Reading an antibody interface on a thioredoxin domain

How does an antibody hold a surface where carboxylates crowd beside exposed hydrophobic side chains? Covering an acid costs it its water, so it usually needs a polar partner, while nonpolar surfaces need a close fit. This is the problem posed by a thioredoxin domain-containing protein from Methanocorpusculum. All structures here are computer models, and every binding outcome is a prediction drawn from them, with nothing measured.

The target sequence: MRIDSDLPAQPTEALPILALDEANFNTFTLQIPALVIDFFTDWCGSCRFFAEIFSDVSLEYPEIQFCICNTEENSRIAAELRIRAVPTLMFIKNGTVVKICNGALSKEEFREDLNSVFRT

The starting antibody Fv: VH: EVQLQQSGAELVKPGASVKLSCKASGYTFTSYSMHWVKQRPGRGLEWIGRIYPSNGNTKYNEKFKSKATLTVDKPSSTAYMQLSSLTSEDSAVYYCARKASPYSTYLGYWGQGTTLTVSS VL: QAVVTQESALTTSPGETVTLTCRSSTGAVTESNFANWVQEKPDHLFTGLIGGTNKRVPGVPARFSGSLIGNKAALTITGAQTEDEAIYFCALLIDAVWVFGGGTKLTVL

The predicted pose of the binder on its target:
Amino acid sequence: MRIDSDLPAQPTEALPILALDEANFNTFTLQIPALVIDFFTDWCGSCRFFAEIFSDVSLEYPEIQFCICNTEENSRIAAELRIRAVPTLMFIKNGTVVKICNGALSKEEFREDLNSVFRT
Amino acid sequence: EVQLQQSGAELVKPGASVKLSCKASGYTFTSYSMHWVKQRPGRGLEWIGRIYPSNGNTKYNEKFKSKATLTVDKPSSTAYMQLSSLTSEDSAVYYCARKASPYSTYLGYWGQGTTLTVSS
Amino acid sequence: QAVVTQESALTTSPGETVTLTCRSSTGAVTESNFANWVQEKPDHLFTGLIGGTNKRVPGVPARFSGSLIGNKAALTITGAQTEDEAIYFCALLIDAVWVFGGGTKLTVL
């Protein structure tokens, strides 16, 4: 059942997608309570397909910070986190990695995972 | 407004080195790789490489790996390309360029170019 | 070594539709080549137009569109204007390196 607002309320706007790098990764992943990260590269076909899904779905979840991290530009992060394939999706709740998905998800699969991790 | 302001024309002798600059404004310098492109008349464009300013990570076209060295100065938001052991084949217009967005795969913003002339 | 080939020159008139093409020596151009189109105007004024085959750079007029036609990348200008007179370069990502074509000189008479 979808819960509609019973009160007139200001819509909560989606957060801008945040680019993570070696300088800000630890700060944002430790301080923001709900994060999801798309690890990608510039020349990956499935990454481009998933980027559209990621961006569209981000508009549906204003309480979650959607982030991206380019693994070629941030090769140390990719190595430390053992990111071996792209796209890879990482779900972080209260500073802890709670789920990792390898490969592009469908829009519905992505929604199901977001709901399970952040809206249960 | 995104702007990439390149240094002025250079006239140099064979065997010397030169350092070209590209000053960025209108965006967060550390969040986007800076790309470099060579143009010779009648020979089209050649991609030289890119540098990610946050950590200095570089990727080069193999053809230019021994010719070009890419660096940045983060406090001044300036990218540099040093070209070494100059020959007449290095006479060209050199551009810096930035991707349109962190997720994009294309160069949306270009500097005005720096003309390098290598002459005895 | 990969070669990217474009028409050397094309002529059109204001209001006409013109299509520029971009071919790869390595095979058919697909979405995995992330075709880019860049406009060069006098005094080395470069403007990105299209990336990722068909994604218009923000601020680029709607008359510019990108596509794949047959085995080539294509830039179509629907309703060409006199200010569209320029050199148009395509670039394809081939084996992790951007390879540019030689450019098409578009004349608008």

HC and LC mark the antibody's heavy and light chains, numbered sequentially along each. Residues without a prefix belong to the target. Each variant is built on and compared with the template, the best design so far.

At the start, the heavy chain faces the acidic loop residues D21, E22, D42, E72 and E73, and HC Y103 lies against F40, A51, F54 and I68. The light chain covers W43 and the helix carrying R48 and E52.

Q: Is HC S33I+R50G+P102Y with LC G51Y predicted to make this a weaker binder?

A: Yes, far weaker. In the template, HC S33 hydrogen-bonds to E73, HC R50 grazes E72 and E73, HC P102 brushes F40 and I68, and LC G51 just reaches R48. The mutations remove polar groups near acids and add bulk, but the variant cannot be placed reliably and no single mutation can be blamed.

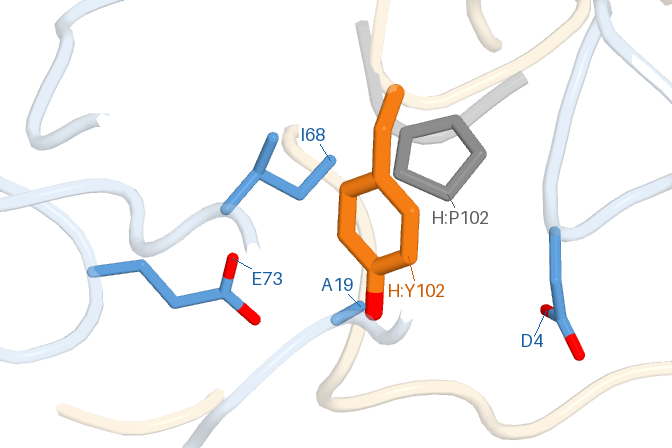
HC P102Y near target A19, I68 and E73, with the old side chain gray, the new one orange and target residues blue. Each close-up shows one of several predicted models, with close polar atoms joined by dashes; the text follows the consensus of the predictions, so the two can differ.

Q: What would you expect from HC K99N?

A: Expect much weaker binding. This CDR-H3 lysine forms a salt bridge with D42, and without it the model finds no dependable arrangement. Asparagine is shorter and neutral, so it probably leaves the acid uncompensated.

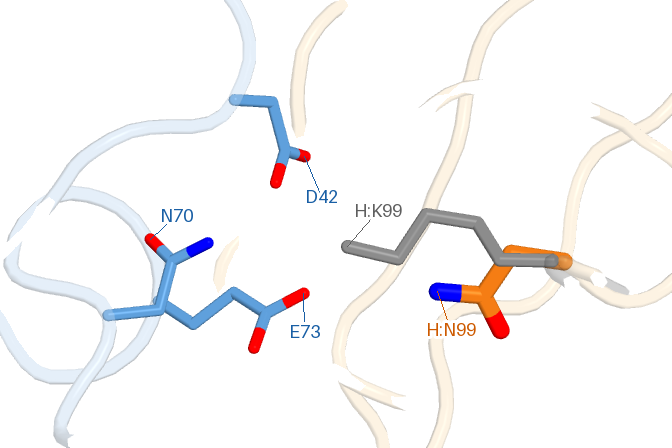
HC K99N laid onto the template's pose, with target D42, N70 and E73.

Q: Is HC S33D predicted to strengthen or weaken binding?

A: To weaken it greatly, leaving the complex uncertain. In CDR-H1, a hydroxyl that bonds to E73 becomes a carboxylate, which would be expected to repel that same partner.

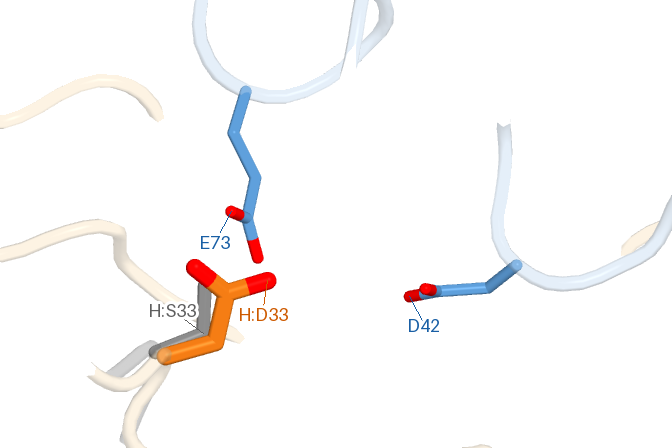
HC S33D laid onto the template's pose, with target D42 and E73.

Q: Does HC Y52W+S104A+T105H with LC F34I lower the predicted affinity?

A: Yes, sharply. HC Y52 ordinarily bonds to D21 and leans on E73, HC S104 and HC T105 border D42, and LC F34 rests against W43 and R48. Several surfaces change shape together, and with no trustworthy model of the result, their effects cannot be separated.

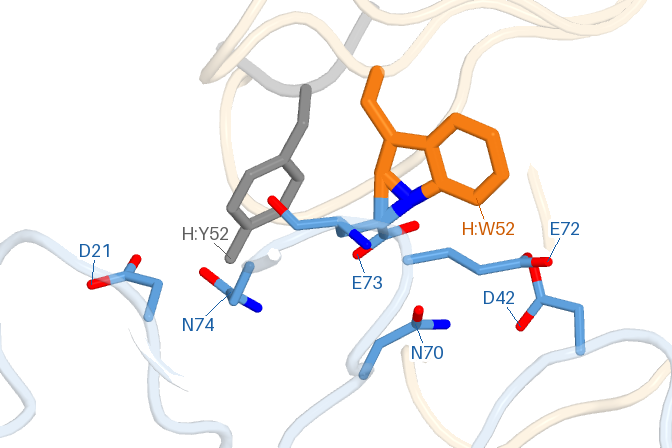
HC Y52W with target D21, E72, E73 and N74.

Q: What should we expect from HC Y52F?

A: Stronger binding, probably. This CDR-H2 residue gives up its hydrogen bond to D21, but the ring now lies against both D21 and E73. Nearby, HC N57 trades a bond to the E72 backbone for one to S75. The hydroxyl may not have repaid the cost of burying it, or its removal may let the loop settle better. HC Y52F enters the template.

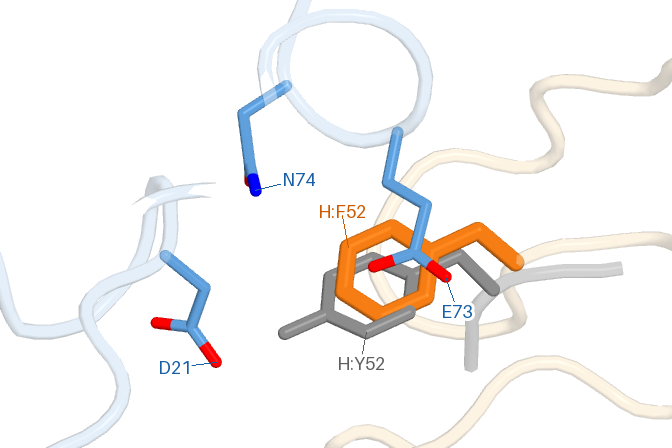
HC Y52F with target D21, E73 and N74.

Q: Which way does HC S101R move predicted binding?

A: Far downward. Neither serine nor arginine at this CDR-H3 position keeps a lasting contact with the target, although HC N57 loses its bond to S75. The contacts do not explain so large a drop.

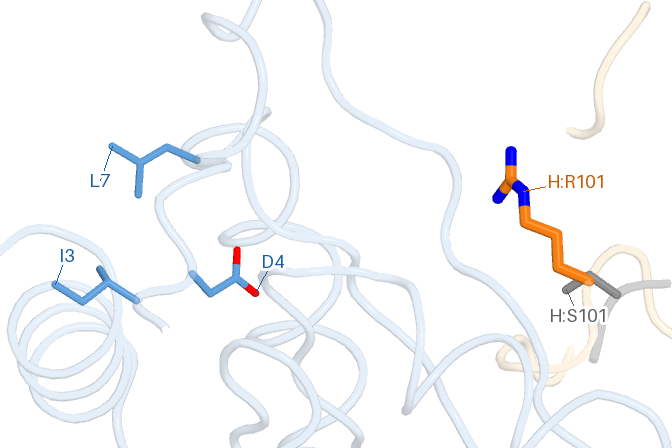
HC S101R with target I3, D4 and L7.

Q: Does HC N57R give a weaker binder in the model?

A: Yes, much weaker, with no reliable placement. The CDR-H2 asparagine hydrogen-bonds to S75 and the E73 backbone. Arginine complements the region's charge, but is probably too long to reproduce those close bonds.

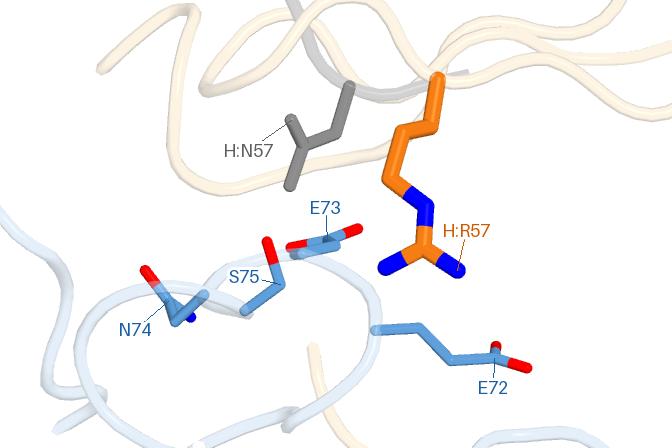
HC N57R with target E72, E73, N74 and S75.

Q: What would you expect if HC Y103M is applied?

A: Expect a large loss of affinity. The CDR-H3 tyrosine sets its ring against F40, A51, F54 and I68 while bonding to D38. The methionine variant has no convincing bound structure, plausibly because a flexible chain supplies neither the broad ring face nor the hydroxyl.

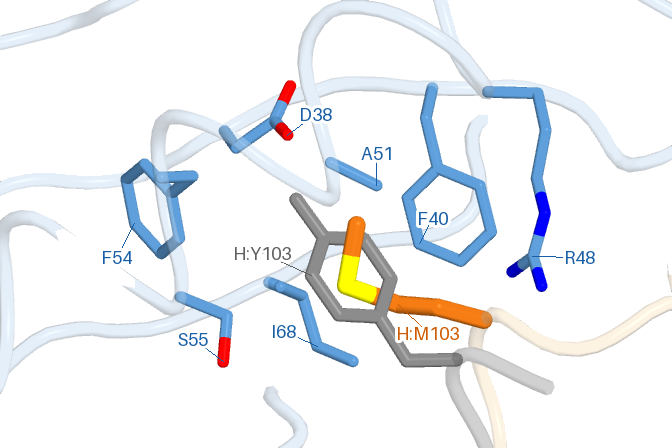
HC Y103M with target D38, F40, A51, F54 and I68.

Q: Is HC S33H predicted to help or hurt binding?

A: To hurt it badly, and the binding mode becomes uncertain. Histidine can donate a hydrogen bond, as serine does to E73, but is much bulkier. Together with the aspartate result, this suggests a position that needs a small, neutral donor.

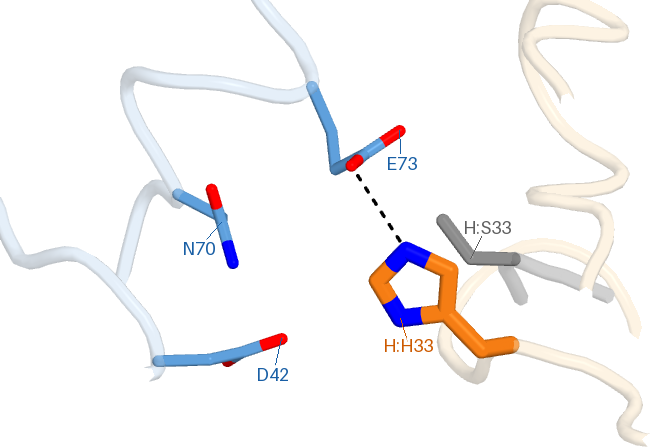
HC S33H with target D42, N70 and E73.

Q: Does HC S104N weaken predicted binding?

A: No, it is about unchanged. The serine makes no persistent contact in this template, and asparagine only skims D42. HC K99 gains a salt bridge to E73, HC Y103 closes on D38 and HC T105 on D42, yet these bring no net benefit. The template keeps serine.

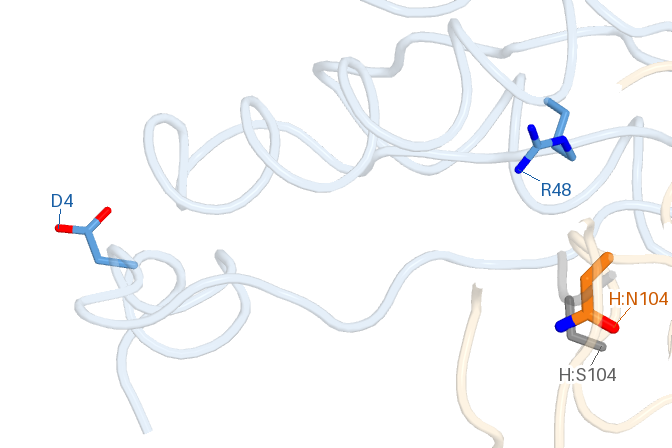
HC S104N with target D4 and R48.

Q: What would you expect from LC A96R?

A: Expect stronger binding. Alanine in CDR-L3 has no regular target contact, whereas arginine reaches W43, and LC F34 extends its contact to C44. Arginine's long chain and flat cationic tip suit an indole ring, which may explain the gain. The mutation is kept.

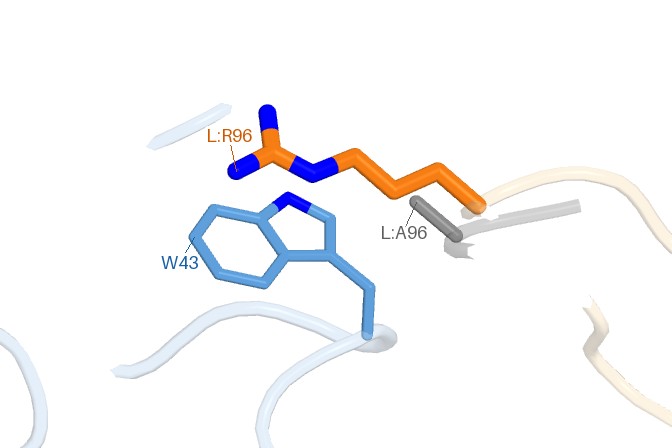
LC A96R with target W43, the old binder laid onto the new pose.

Q: Is HC T30R+S31T+T105S+Y106A predicted to strengthen or weaken binding?

A: To strengthen it. Where threonine only grazed D21, HC R30 in CDR-H1 forms a salt bridge with it and lies against A23. HC T31 newly brushes D21. HC position 105 loses its contact with R48, and HC position 106 stays clear of the target. Elsewhere, HC F52 reaches N74 and LC E31 reaches F49, while HC N55 lets go of E22. The salt bridge is a plausible cause, but nothing isolates it. All four mutations join the template.

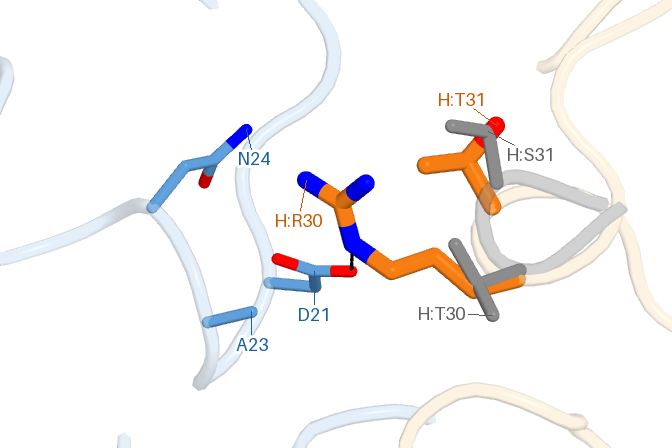
HC T30R+S31T with target D21, A23 and N24.

Q: Does HC R30K+F52L+N55L with LC F34Y make the modelled binding weaker?

A: Yes, by a wide margin, and no credible complex emerges. The mutations alter the partner of D21, remove the ring beside E73 and N74, and delete an amide bonded to the E73 backbone. They also add a hydroxyl where LC F34 fits against D42 through G45 and R48. Any of these could contribute.

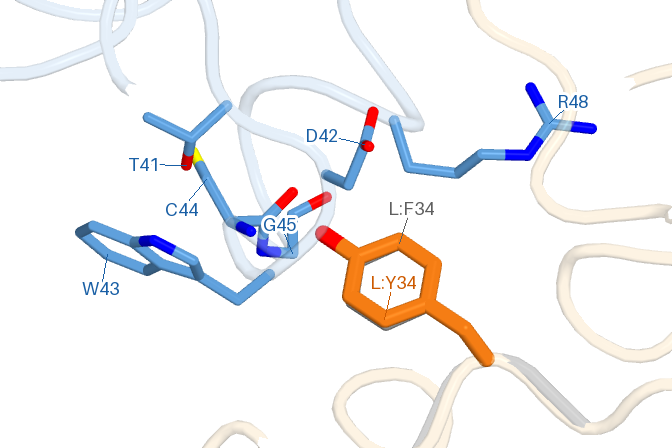
LC F34Y laid onto the template's pose, with target D42, W43, C44, G45 and R48.

Q: What should we expect from LC V57L?

A: Tighter binding, probably. Neither side chain at this CDR-L2 position holds a contact with the target, and the only gain is HC S105 settling against D42. The effect may be indirect, as the contacts give no clear reason. Leucine is carried forward.

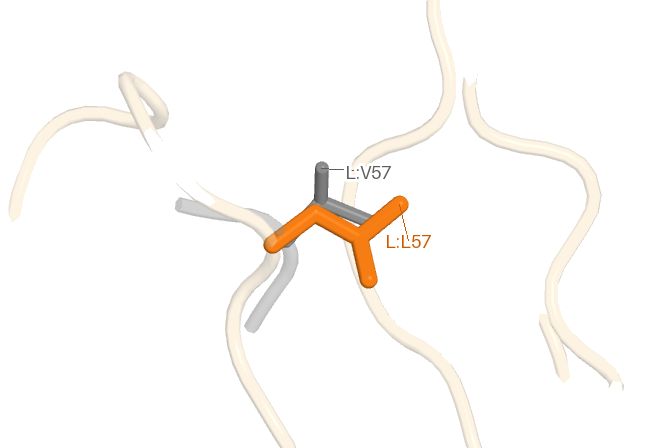
LC V57L, with no target residue close enough to be drawn.

Q: Is LC G52L predicted to strengthen or weaken binding?

A: To weaken it. The CDR-L2 glycine hydrogen-bonds to R48 through its backbone, whereas leucine merely presses against it. R48 picks up the HC Y103 backbone but loses its bond to LC N54, and HC S105 leaves D42. The added bulk seems to push R48 away from its light-chain partners.

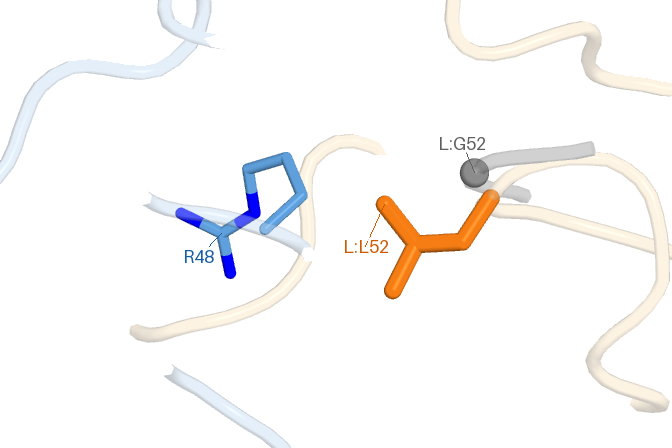
LC G52L with target R48.

Q: Does HC P102Y alone reduce predicted affinity?

A: Yes, severely. Proline touches A19, and tyrosine reaches both A19 and I68. HC N55 also gains E22, while HC S105 and LC W98 meet W43. However, HC Y103 loses F54, HC S105 loses D42 and LC F34 loses G45. Proline probably shapes CDR-H3 so that HC Y103 sits fully in place. This mutation may also have hurt the first variant.

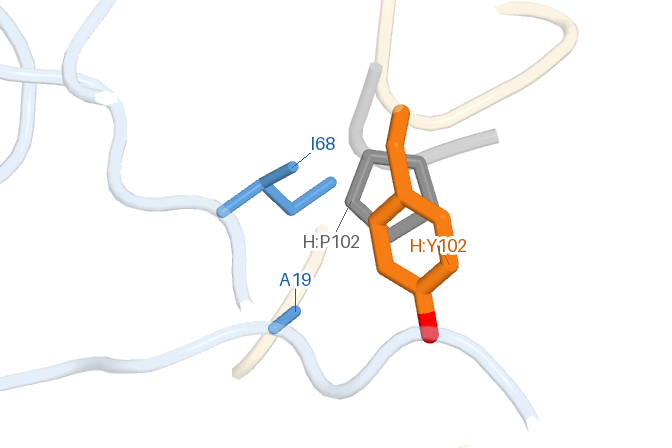
HC P102Y with target A19 and I68.

Q: What would you expect from HC K59Y?

A: Expect roughly unchanged binding. This CDR-H2 position exchanges a salt bridge with E72 for ring contact with W43, and LC F34 slips off G45. The gains and losses may simply cancel. The template keeps lysine.

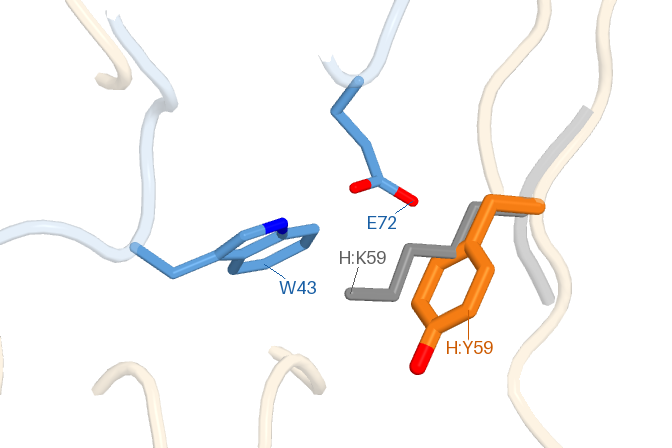
HC K59Y with target W43 and E72.

The best design carries HC T30R+S31T+Y52F+T105S+Y106A and LC V57L+A96R. It has a confidently modelled interface and is predicted to bind far better than the start.

Its sequence: VH: EVQLQQSGAELVKPGASVKLSCKASGYTFRTYSMHWVKQRPGRGLEWIGRIFPSNGNTKYNEKFKSKATLTVDKPSSTAYMQLSSLTSEDSAVYYCARKASPYSSALGYWGQGTTLTVSS VL: QAVVTQESALTTSPGETVTLTCRSSTGAVTESNFANWVQEKPDHLFTGLIGGTNKRLPGVPARFSGSLIGNKAALTITGAQTEDEAIYFCALLIDRVWVFGGGTKLTVL

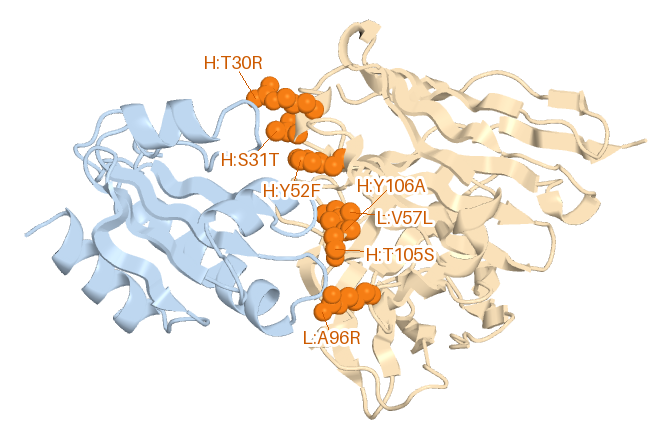
The final complex, target pale blue and binder pale orange, with side chains that differ from the start as orange spheres.

So what does this target want? The predictions favor a tyrosine at HC 103 that covers the hydrophobic patch and bonds to D38, with proline before it. Around the acidic loops, they favor lysine at HC 99 for D42 and E73, compact neutral donors at HC 33 and HC 57, and phenylalanine over tyrosine at HC 52. Arginine at HC 30 suits D21, though its support comes from a combined variant. On the light chain, LC R96 joins LC F34 and LC L93 around W43, glycine at LC 52 leaves room for R48, and leucine at LC 57 helps for unclear reasons.

The predictions argue against an acid facing E73 and against extra bulk at HC 33, HC 57, HC 101, HC 102 or LC 52. Positive charge alone is not enough on this acidic surface: it appears to help only where the side chain fits and reaches a partner.